# Substitutions in a minibinder against carboxymuconolactone decarboxylase

The binder covered a mostly helical surface near the N-terminus of a bacterial carboxymuconolactone decarboxylase, where hydrophobic and very small residues lay among charged side chains and a short loop. All structures and binding outcomes described here were predicted by computation, not measured.

Target sequence: MDNERFERGCKKLSEVDGQVGEEVVAPLGDLGKYIVEFAFGDIYSREGLSLREREIATIAMLASRSGVEPQLRVHIKAGFNVGLSKEEIEEIIIQTVPYSGFPTAINALNVLKEF

Starting binder, 70 residues: SLVEDYRRQILEVAARGLYKEKGERLSRIAEDLVREIREQQMPEAEARNRLRYLLERVQMQAKIQAEENQ

Here is the predicted structure of the unmutated complex.
Amino acid sequence: MDNERFERGCKKLSEVDGQVGEEVVAPLGDLGKYIVEFAFGDIYSREGLSLREREIATIAMLASRSGVEPQLRVHIKAGFNVGLSKEEIEEIIIQTVPYSGFPTAINALNVLKEF
Amino acid sequence: SLVEDYRRQILEVAARGLYKEKGERLSRIAEDLVREIREQQMPEAEARNRLRYLLERVQMQAKIQAEENQ
């Protein structure tokens, strides 16, 4: 069986998230496999953006939504792993305000304060 | 039992095939999953799906680490 996407996804997950992402996806069964293969094996493995740039985009998207604080925490840690500073992550959250508004930005900033 | 057989396999690969810290982390995840399966009386199909994937994940990680050491 061709495990190329799974293997590539596992390697990419480690590169992006270090050890934390493993704890989140490992017990999820098929959903965990889909995350590893598609999100990391396919999307995060595309050329065109560095992993740093992909985490900037990902944090912005998560900061713009309600109810995803666990995923935002995971991706803030991933941001540090790929070279973002806490100050840069605050700038990412501020950048979301013109299009997503203050309430979600305030909530995301409160999550960032935990670090 | 099915759950105990998976638990044993996962822990063995994690202990023998992974660096200590990652092996301990994946072993803790396996023990937590087994506890969840038992406490929630998780349906067998769901428990099998989660345990099977965790075993696949641990085995792939061991493969990756073995390749890094060559």

The binder's third helix made most of the contacts, reaching from the target's Asp30 across Ala26 and Phe6 to Lys11. Its second helix lay against the target's Gln19, Glu22, Glu23 and Pro27. Each variant was built from and compared with the parent, meaning the best design up to that point.

## Phenylalanine in place of Leu33, tryptophan in place of Met60

Putting phenylalanine and tryptophan at binder positions 33 and 60 was predicted to be very harmful. Leu33, on helix 2, had grazed the target's Pro27, while Met60, on helix 3, had rested on its Phe6, Glu7 and Cys10. The variant could not be placed reliably, perhaps because one or both rings crowded the interface.

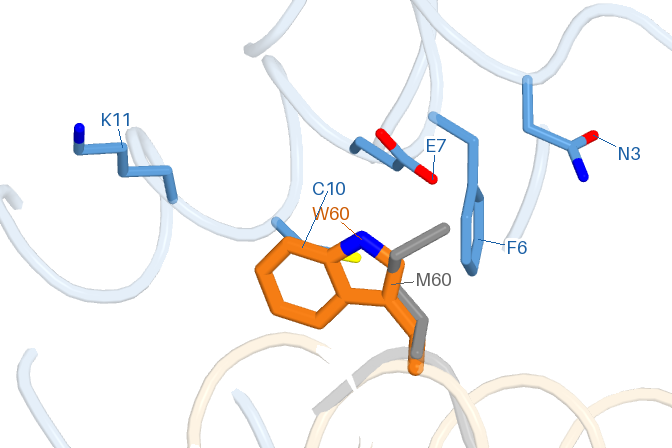
Tryptophan (orange) in place of Met60 (gray), with target residues in blue, including Phe6, Glu7 and Cys10. Here and below, any dashes link polar atoms that lie close in one sampled model; the description keeps to bonds found in a majority of the models.

## Phenylalanine in place of Tyr53

Removing the hydroxyl of Tyr53, on helix 3, was predicted to be harmless but brought no gain, so the parent stayed. The ring still covered the target's Phe6, Ala26, Gly29, Gly32 and Lys33, and added Val25. The lost hydrogen bond to the target's Gly32 backbone appeared dispensable.

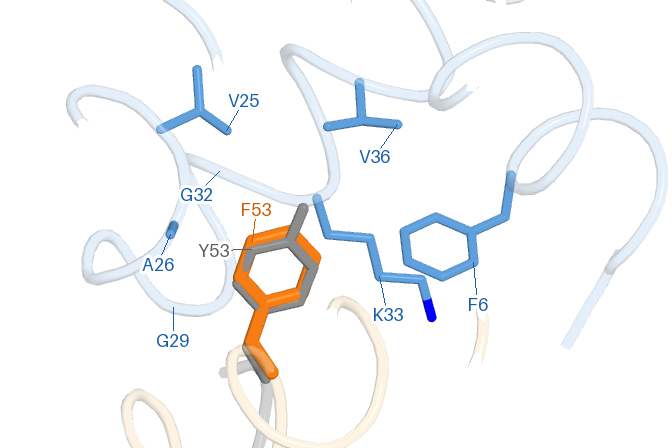
Phenylalanine in place of Tyr53, among the target's Phe6, Val25, Ala26, Gly29 and Gly32.

## Phenylalanine in place of Met60, aspartate in place of Glu67

Phe60 with Asp67, both on helix 3, was predicted to be severely harmful. Aspartate retained the negative charge that had sat near the target's Glu7, while a rigid ring replaced the flexible methionine against its Phe6 and Cys10. No dependable binding arrangement emerged, and neither substitution could be blamed alone.

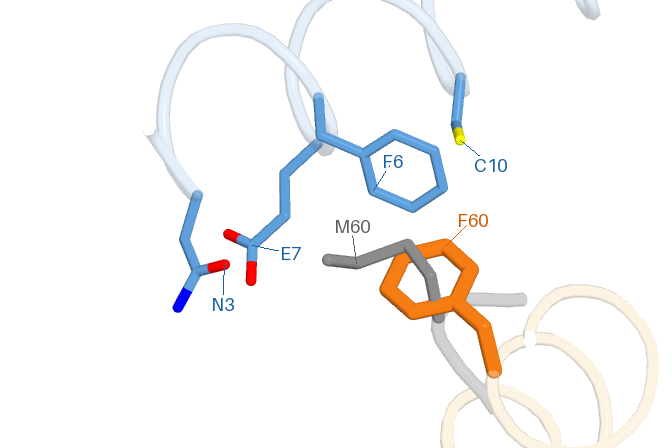
Phenylalanine in place of Met60, near the target's Phe6, Glu7 and Cys10.

## Glutamate in place of Asp5, phenylalanine in place of Tyr53

Combining Glu5 with Phe53 was predicted to be neutral, and neither was kept. Position 5, on helix 1, had no stable target contact before or after. Phe53 again preserved the ring's packing without the hydrogen bond.

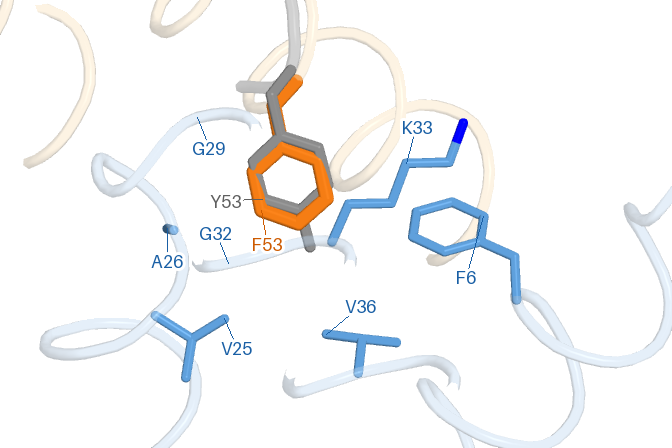
Phenylalanine in place of Tyr53, beside the target's Phe6, Ala26, Gly32 and Lys33.

## Proline in place of Lys20, glycine in place of Gln41

Pro20 in helix 2 and Gly41 in a loop were together predicted to be helpful, and this variant became the parent. The contacts did not explain the gain: neither position steadily touched the target, and Tyr53 lost its bond to the target's Gly32 backbone. Proline restricts a backbone and glycine frees it, so an effect on the binder's own fold was possible.

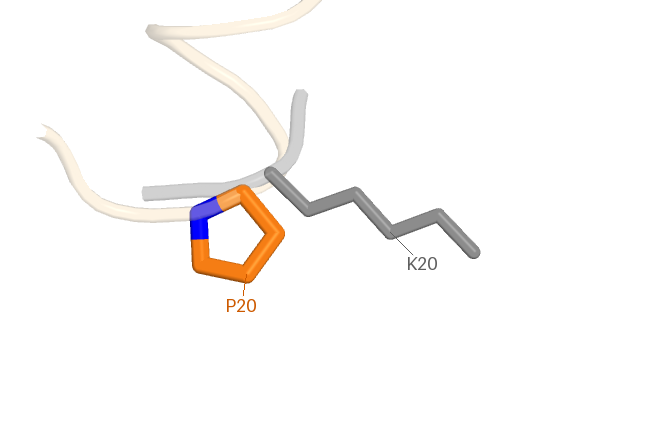
Proline in place of Lys20, with no target residue near enough to draw.

## Lysine in place of Gln61

Lysine at position 61, on helix 3, was predicted to be harmful. Glutamine had only brushed the target's Ser14 and Glu22, whereas lysine lay against Glu22 and formed a salt bridge with it. The contacts gave no reason for the decline, although exposed salt bridges often fail to repay the cost of displacing water and immobilizing a long side chain.

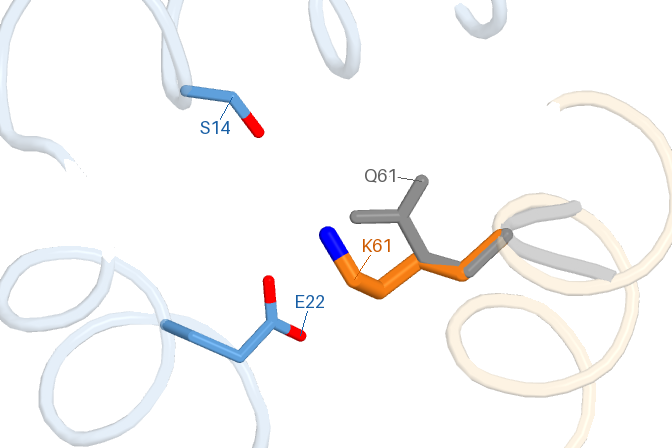
Lysine in place of Gln61, beside the target's Ser14 and Glu22.

## Lysine in place of Gln61, tyrosine in place of Ile64

The pairing of Lys61 and Tyr64 was predicted to be very harmful. Ile64, on helix 3, had leaned on the target's Glu7 and Lys11, but the variant had no trustworthy placement. Since lysine alone had done less damage, the bulky tyrosine probably contributed.

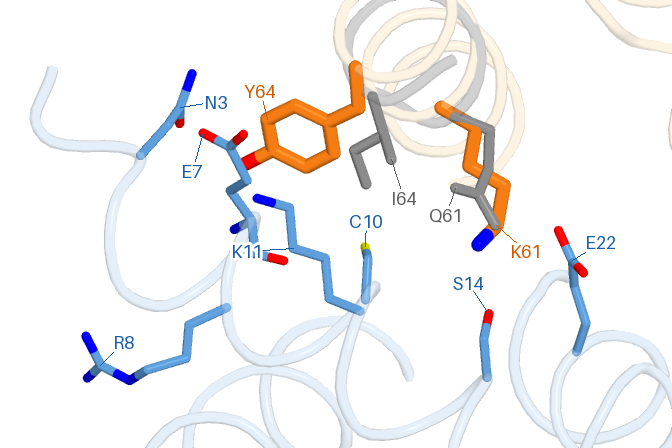
Lysine in place of Gln61 and tyrosine in place of Ile64, overlaid on the earlier design's pose, with the target's Glu7, Lys11, Ser14 and Glu22.

## Tryptophan in place of Tyr53

Enlarging residue 53 to tryptophan was predicted to be highly harmful. It gained a hydrogen bond to the target's Asp30 but lost contact with Ala26 and Gly32, and the binder's Glu56 lost its salt bridge to the target's Lys33. The double ring seemed too large to settle where a single ring had fitted.

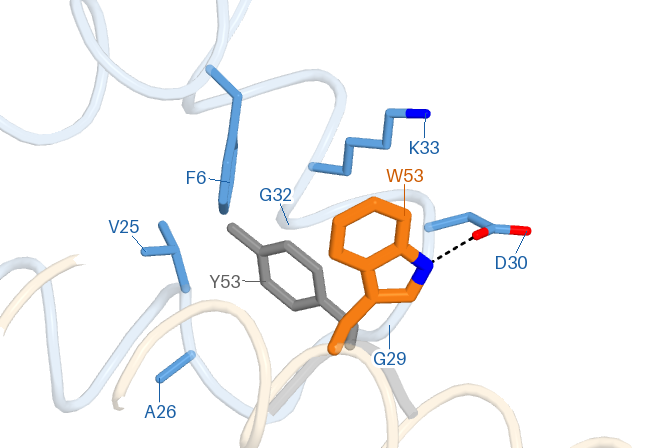
Tryptophan in place of Tyr53, with the target's Phe6, Ala26, Asp30 and Lys33.

## Glutamine in place of Ile64

Glutamine at position 64 was predicted to be very harmful. Isoleucine had offered a hydrophobic surface to the target's Glu7 and Lys11, whose side chains are nonpolar below their charged tips. With a polar amide there, the binder's position became uncertain, suggesting that this packing helped seat helix 3.

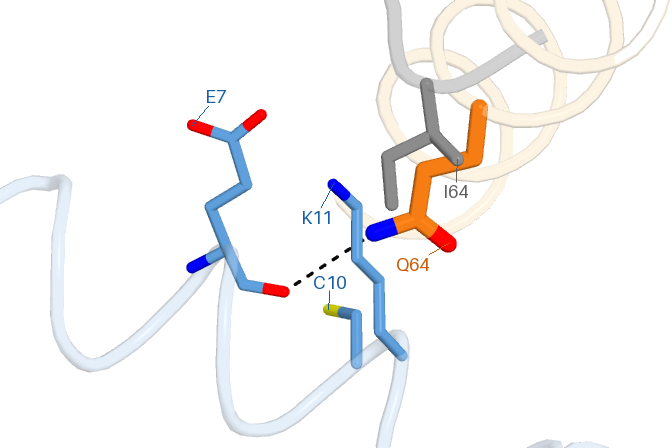
Glutamine in place of Ile64, near the target's Glu7, Cys10 and Lys11.

## Phenylalanine in place of Leu26

On helix 2, phenylalanine at position 26 was predicted to be helpful and was carried forward. Leucine had scarcely reached the target's Glu22 in the parent, whereas the ring packed against it. The longer reach apparently outweighed the loss of packing between the binder's Arg57 and that same glutamate.

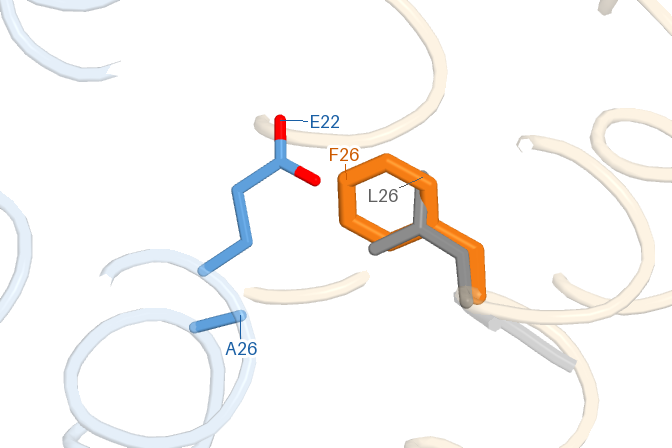
Phenylalanine in place of Leu26, beside the target's Glu22 and Ala26.

## Threonine in place of Arg50, lysine in place of Gln61

Together, Thr50 and Lys61 on helix 3 were predicted to be severely harmful. Arg50 had skimmed the target's loop, while threonine packed against its Pro27; lysine bonded to the target's Ser14 and Glu22. However, the binder's Arg52 came near the target's Lys33, a possible source of repulsion. Lysine had already been unfavorable alone, and threonine's share remained unresolved.

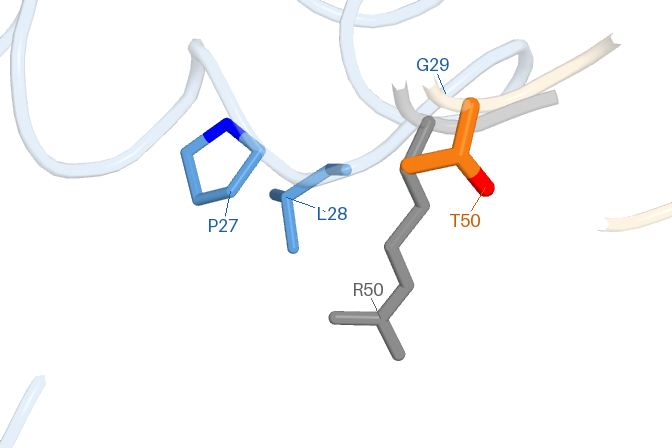
Threonine in place of Arg50, by the target's Pro27, Leu28 and Gly29.

## Methionine in place of Arg25, phenylalanine in place of Asn49

Introducing Met25 on helix 2 and Phe49 on helix 3 was predicted to be very harmful. Methionine touched the target's Gln19 and Glu22 but gave up arginine's hydrogen bond to Gln19 and salt bridge to Glu23. Phenylalanine lost asparagine's hydrogen bond to the target's Asp30 backbone and hardly met the surface. Polar losses at either position could have been responsible.

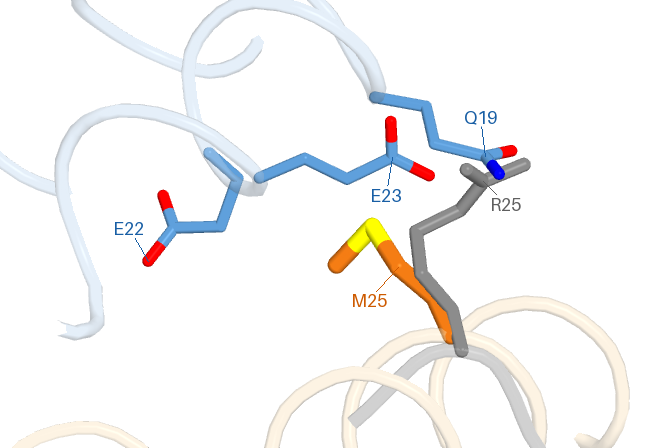
Methionine in place of Arg25, with the target's Gln19, Glu22 and Glu23.

## Histidine in place of Asn49

Histidine alone at position 49 was predicted to be highly harmful. It made only glancing contact with the target's Gly29 and Asp30, and the binder's Ile64 lost its packing on the target's Glu7. Although histidine can form hydrogen bonds, its ring apparently could not match the fit of asparagine's small amide to the Asp30 backbone.

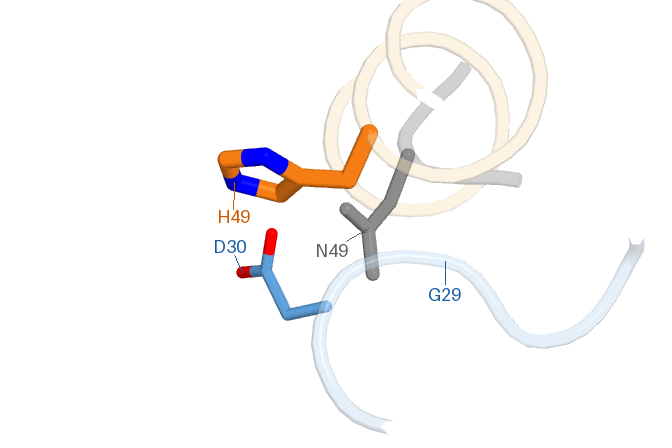
Histidine in place of Asn49, near the target's Gly29 and Asp30.

## Lysine in place of Asn49, tyrosine in place of Glu56

The variant with Lys49 and Tyr56, both on helix 3, was predicted to be very harmful. Despite its complementary charge, lysine only grazed the target's Asp30 and lost the backbone hydrogen bond. Tyrosine exchanged the salt bridge to the target's Lys33 for contacts with Asn3 and Phe6.

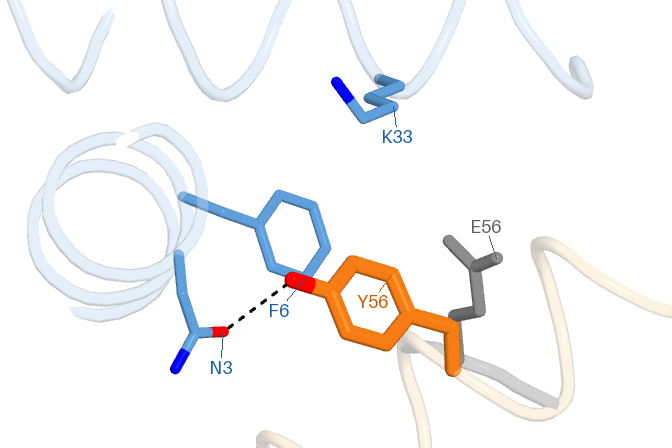
Tyrosine in place of Glu56, with the target's Asn3, Phe6 and Lys33.

## Tyrosine in place of Glu56

By itself, Tyr56 was predicted to be severely harmful. It again hydrogen-bonded to the target's Asn3 and lay against Phe6. These contacts presumably could not offset the added bulk or the loss of negative charge near the target's Lys33.

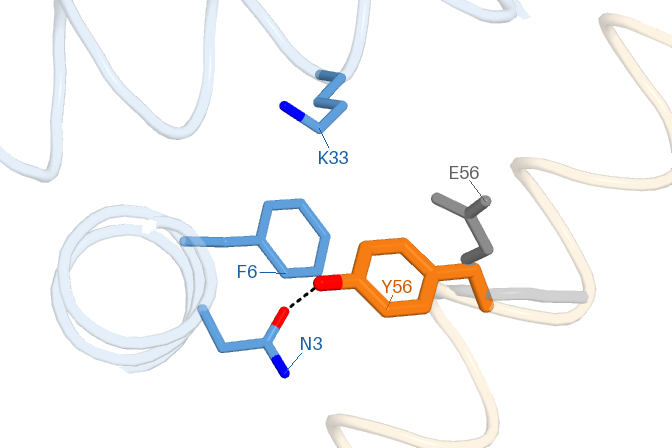
Tyrosine in place of Glu56, beside the target's Asn3, Phe6 and Lys33.

## Phenylalanine in place of Arg57

Phenylalanine at position 57, on helix 3, was predicted to be helpful and joined the parent. Arginine had touched the target's Cys10 and formed a salt bridge with Glu22. The ring instead nestled among the target's Phe6, Cys10, Leu13, Glu22, Val25 and Ala26. Covering this largely hydrophobic patch was probably worth more than the lost salt bridges, including that between the binder's Arg28 and the target's Glu23.

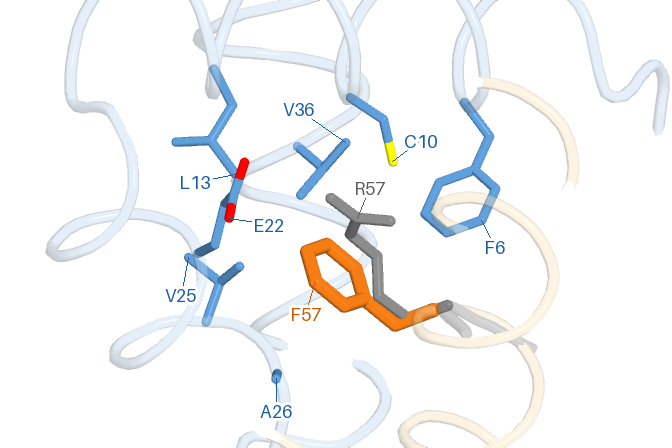
Phenylalanine in place of Arg57, among the target's Phe6, Cys10, Leu13, Val25 and Ala26.

## Methionine in place of Gln61

Met61 was predicted to be harmless, without enough benefit to be kept. It packed against the target's Cys10 and Glu22, which glutamine had only brushed. As with lysine, closer contact here did not make a better design.

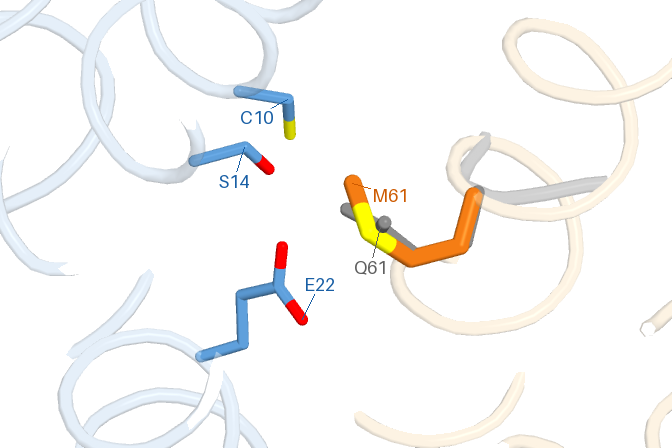
Methionine in place of Gln61, near the target's Cys10, Ser14 and Glu22.

## Phenylalanine in place of both Tyr53 and Leu54

Adjacent phenylalanines at positions 53 and 54 were predicted to be helpful, and both were retained. Phe53 kept tyrosine's packing without its backbone hydrogen bonds, while Phe54 extended leucine's contact with the target's Ala26 to Pro27. On helix 2, Glu21 and Lys22 took over from Arg25 at the target's Gln19. Phe54 seemed the likelier contributor, since Phe53 had been neutral in an earlier parent, but it was never tested alone.

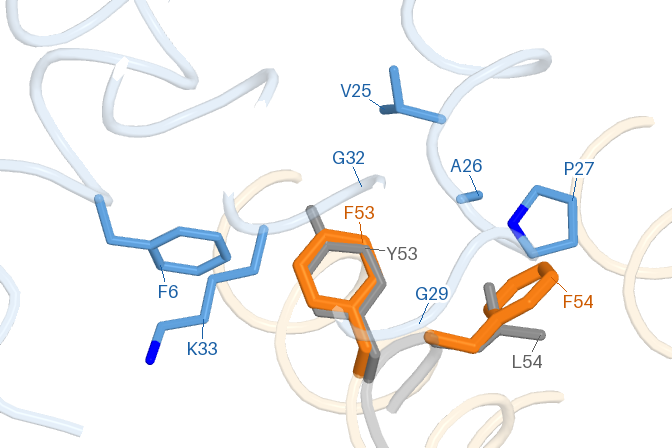
Phenylalanines in place of Tyr53 and Leu54, with the target's Phe6, Ala26, Pro27 and Gly32.

## Glycine in place of Arg50, threonine in place of Phe53

Shrinking these residues to Gly50 and Thr53 was predicted to be very harmful. Glycine lost arginine's hydrogen bond to the target's Pro27 backbone and its packing on Leu28. Of the target surface under Phe53, threonine reached only Gly29, and the binder's Asn49 lost its bond to the target's Asp30 backbone. Either substitution could have loosened the interface, and glycine may also have weakened helix 3.

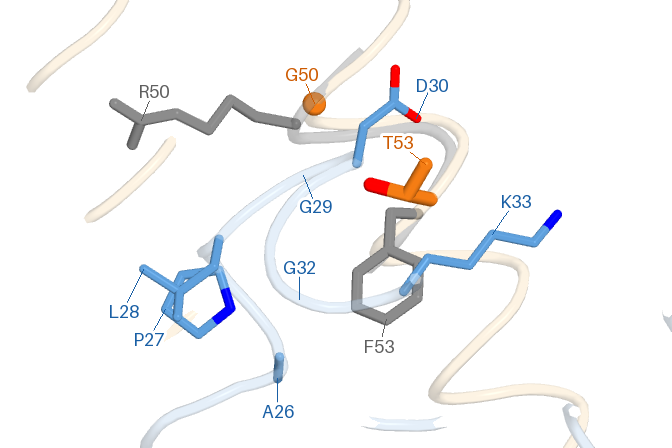
Glycine in place of Arg50 and threonine in place of Phe53, along the target's Pro27, Leu28, Gly29 and Asp30.

## The best design and what the predictions favored

Best design: SLVEDYRRQILEVAARGLYPEKGERFSRIAEDLVREIREQGMPEAEARNRLRFFLEFVQMQAKIQAEENQ

This design carried Pro20, Phe26, Gly41, Phe53, Phe54 and Phe57. It was predicted to be far better than the starting binder, and its interface was modelled with confidence.

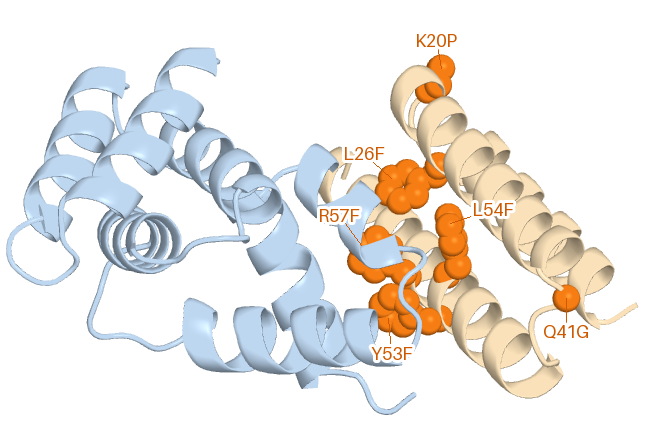
The final complex, with the target in pale blue, the binder in pale orange and the side chains that differ from the start as orange spheres.

The predictions favored an aromatic center on the binder: Phe57 against the target's Phe6, Cys10, Leu13 and Val25, flanked by Phe26 and Phe54 around the target's Ala26. Binder position 53 suited phenylalanine or tyrosine, probably because a single flat ring fitted over the target's glycines. Farther along helix 3, the predictions supported keeping the nonaromatic, hydrophobic Met60 and Ile64, though only position 64 was tested alone.

Around that center, they favored the small amide of Asn49 at the target's Asp30 backbone. Glutamate was preferred to tyrosine at binder position 56, although in the best design it lay against the target's Met1 without the earlier salt bridge. On weaker evidence from paired substitutions, the binder's Arg25 and Arg50 were worth keeping for their polar contacts with the target's Glu23 and Pro27 backbone.

The binder changes to avoid were tryptophan at 53, larger residues at 49, glutamine at 64, lysine at 61 and, less certainly, rings at 60 or 64 and a small residue at 53. Overall, the predictions favored closely fitted hydrophobic packing over additional hydrogen bonds or salt bridges.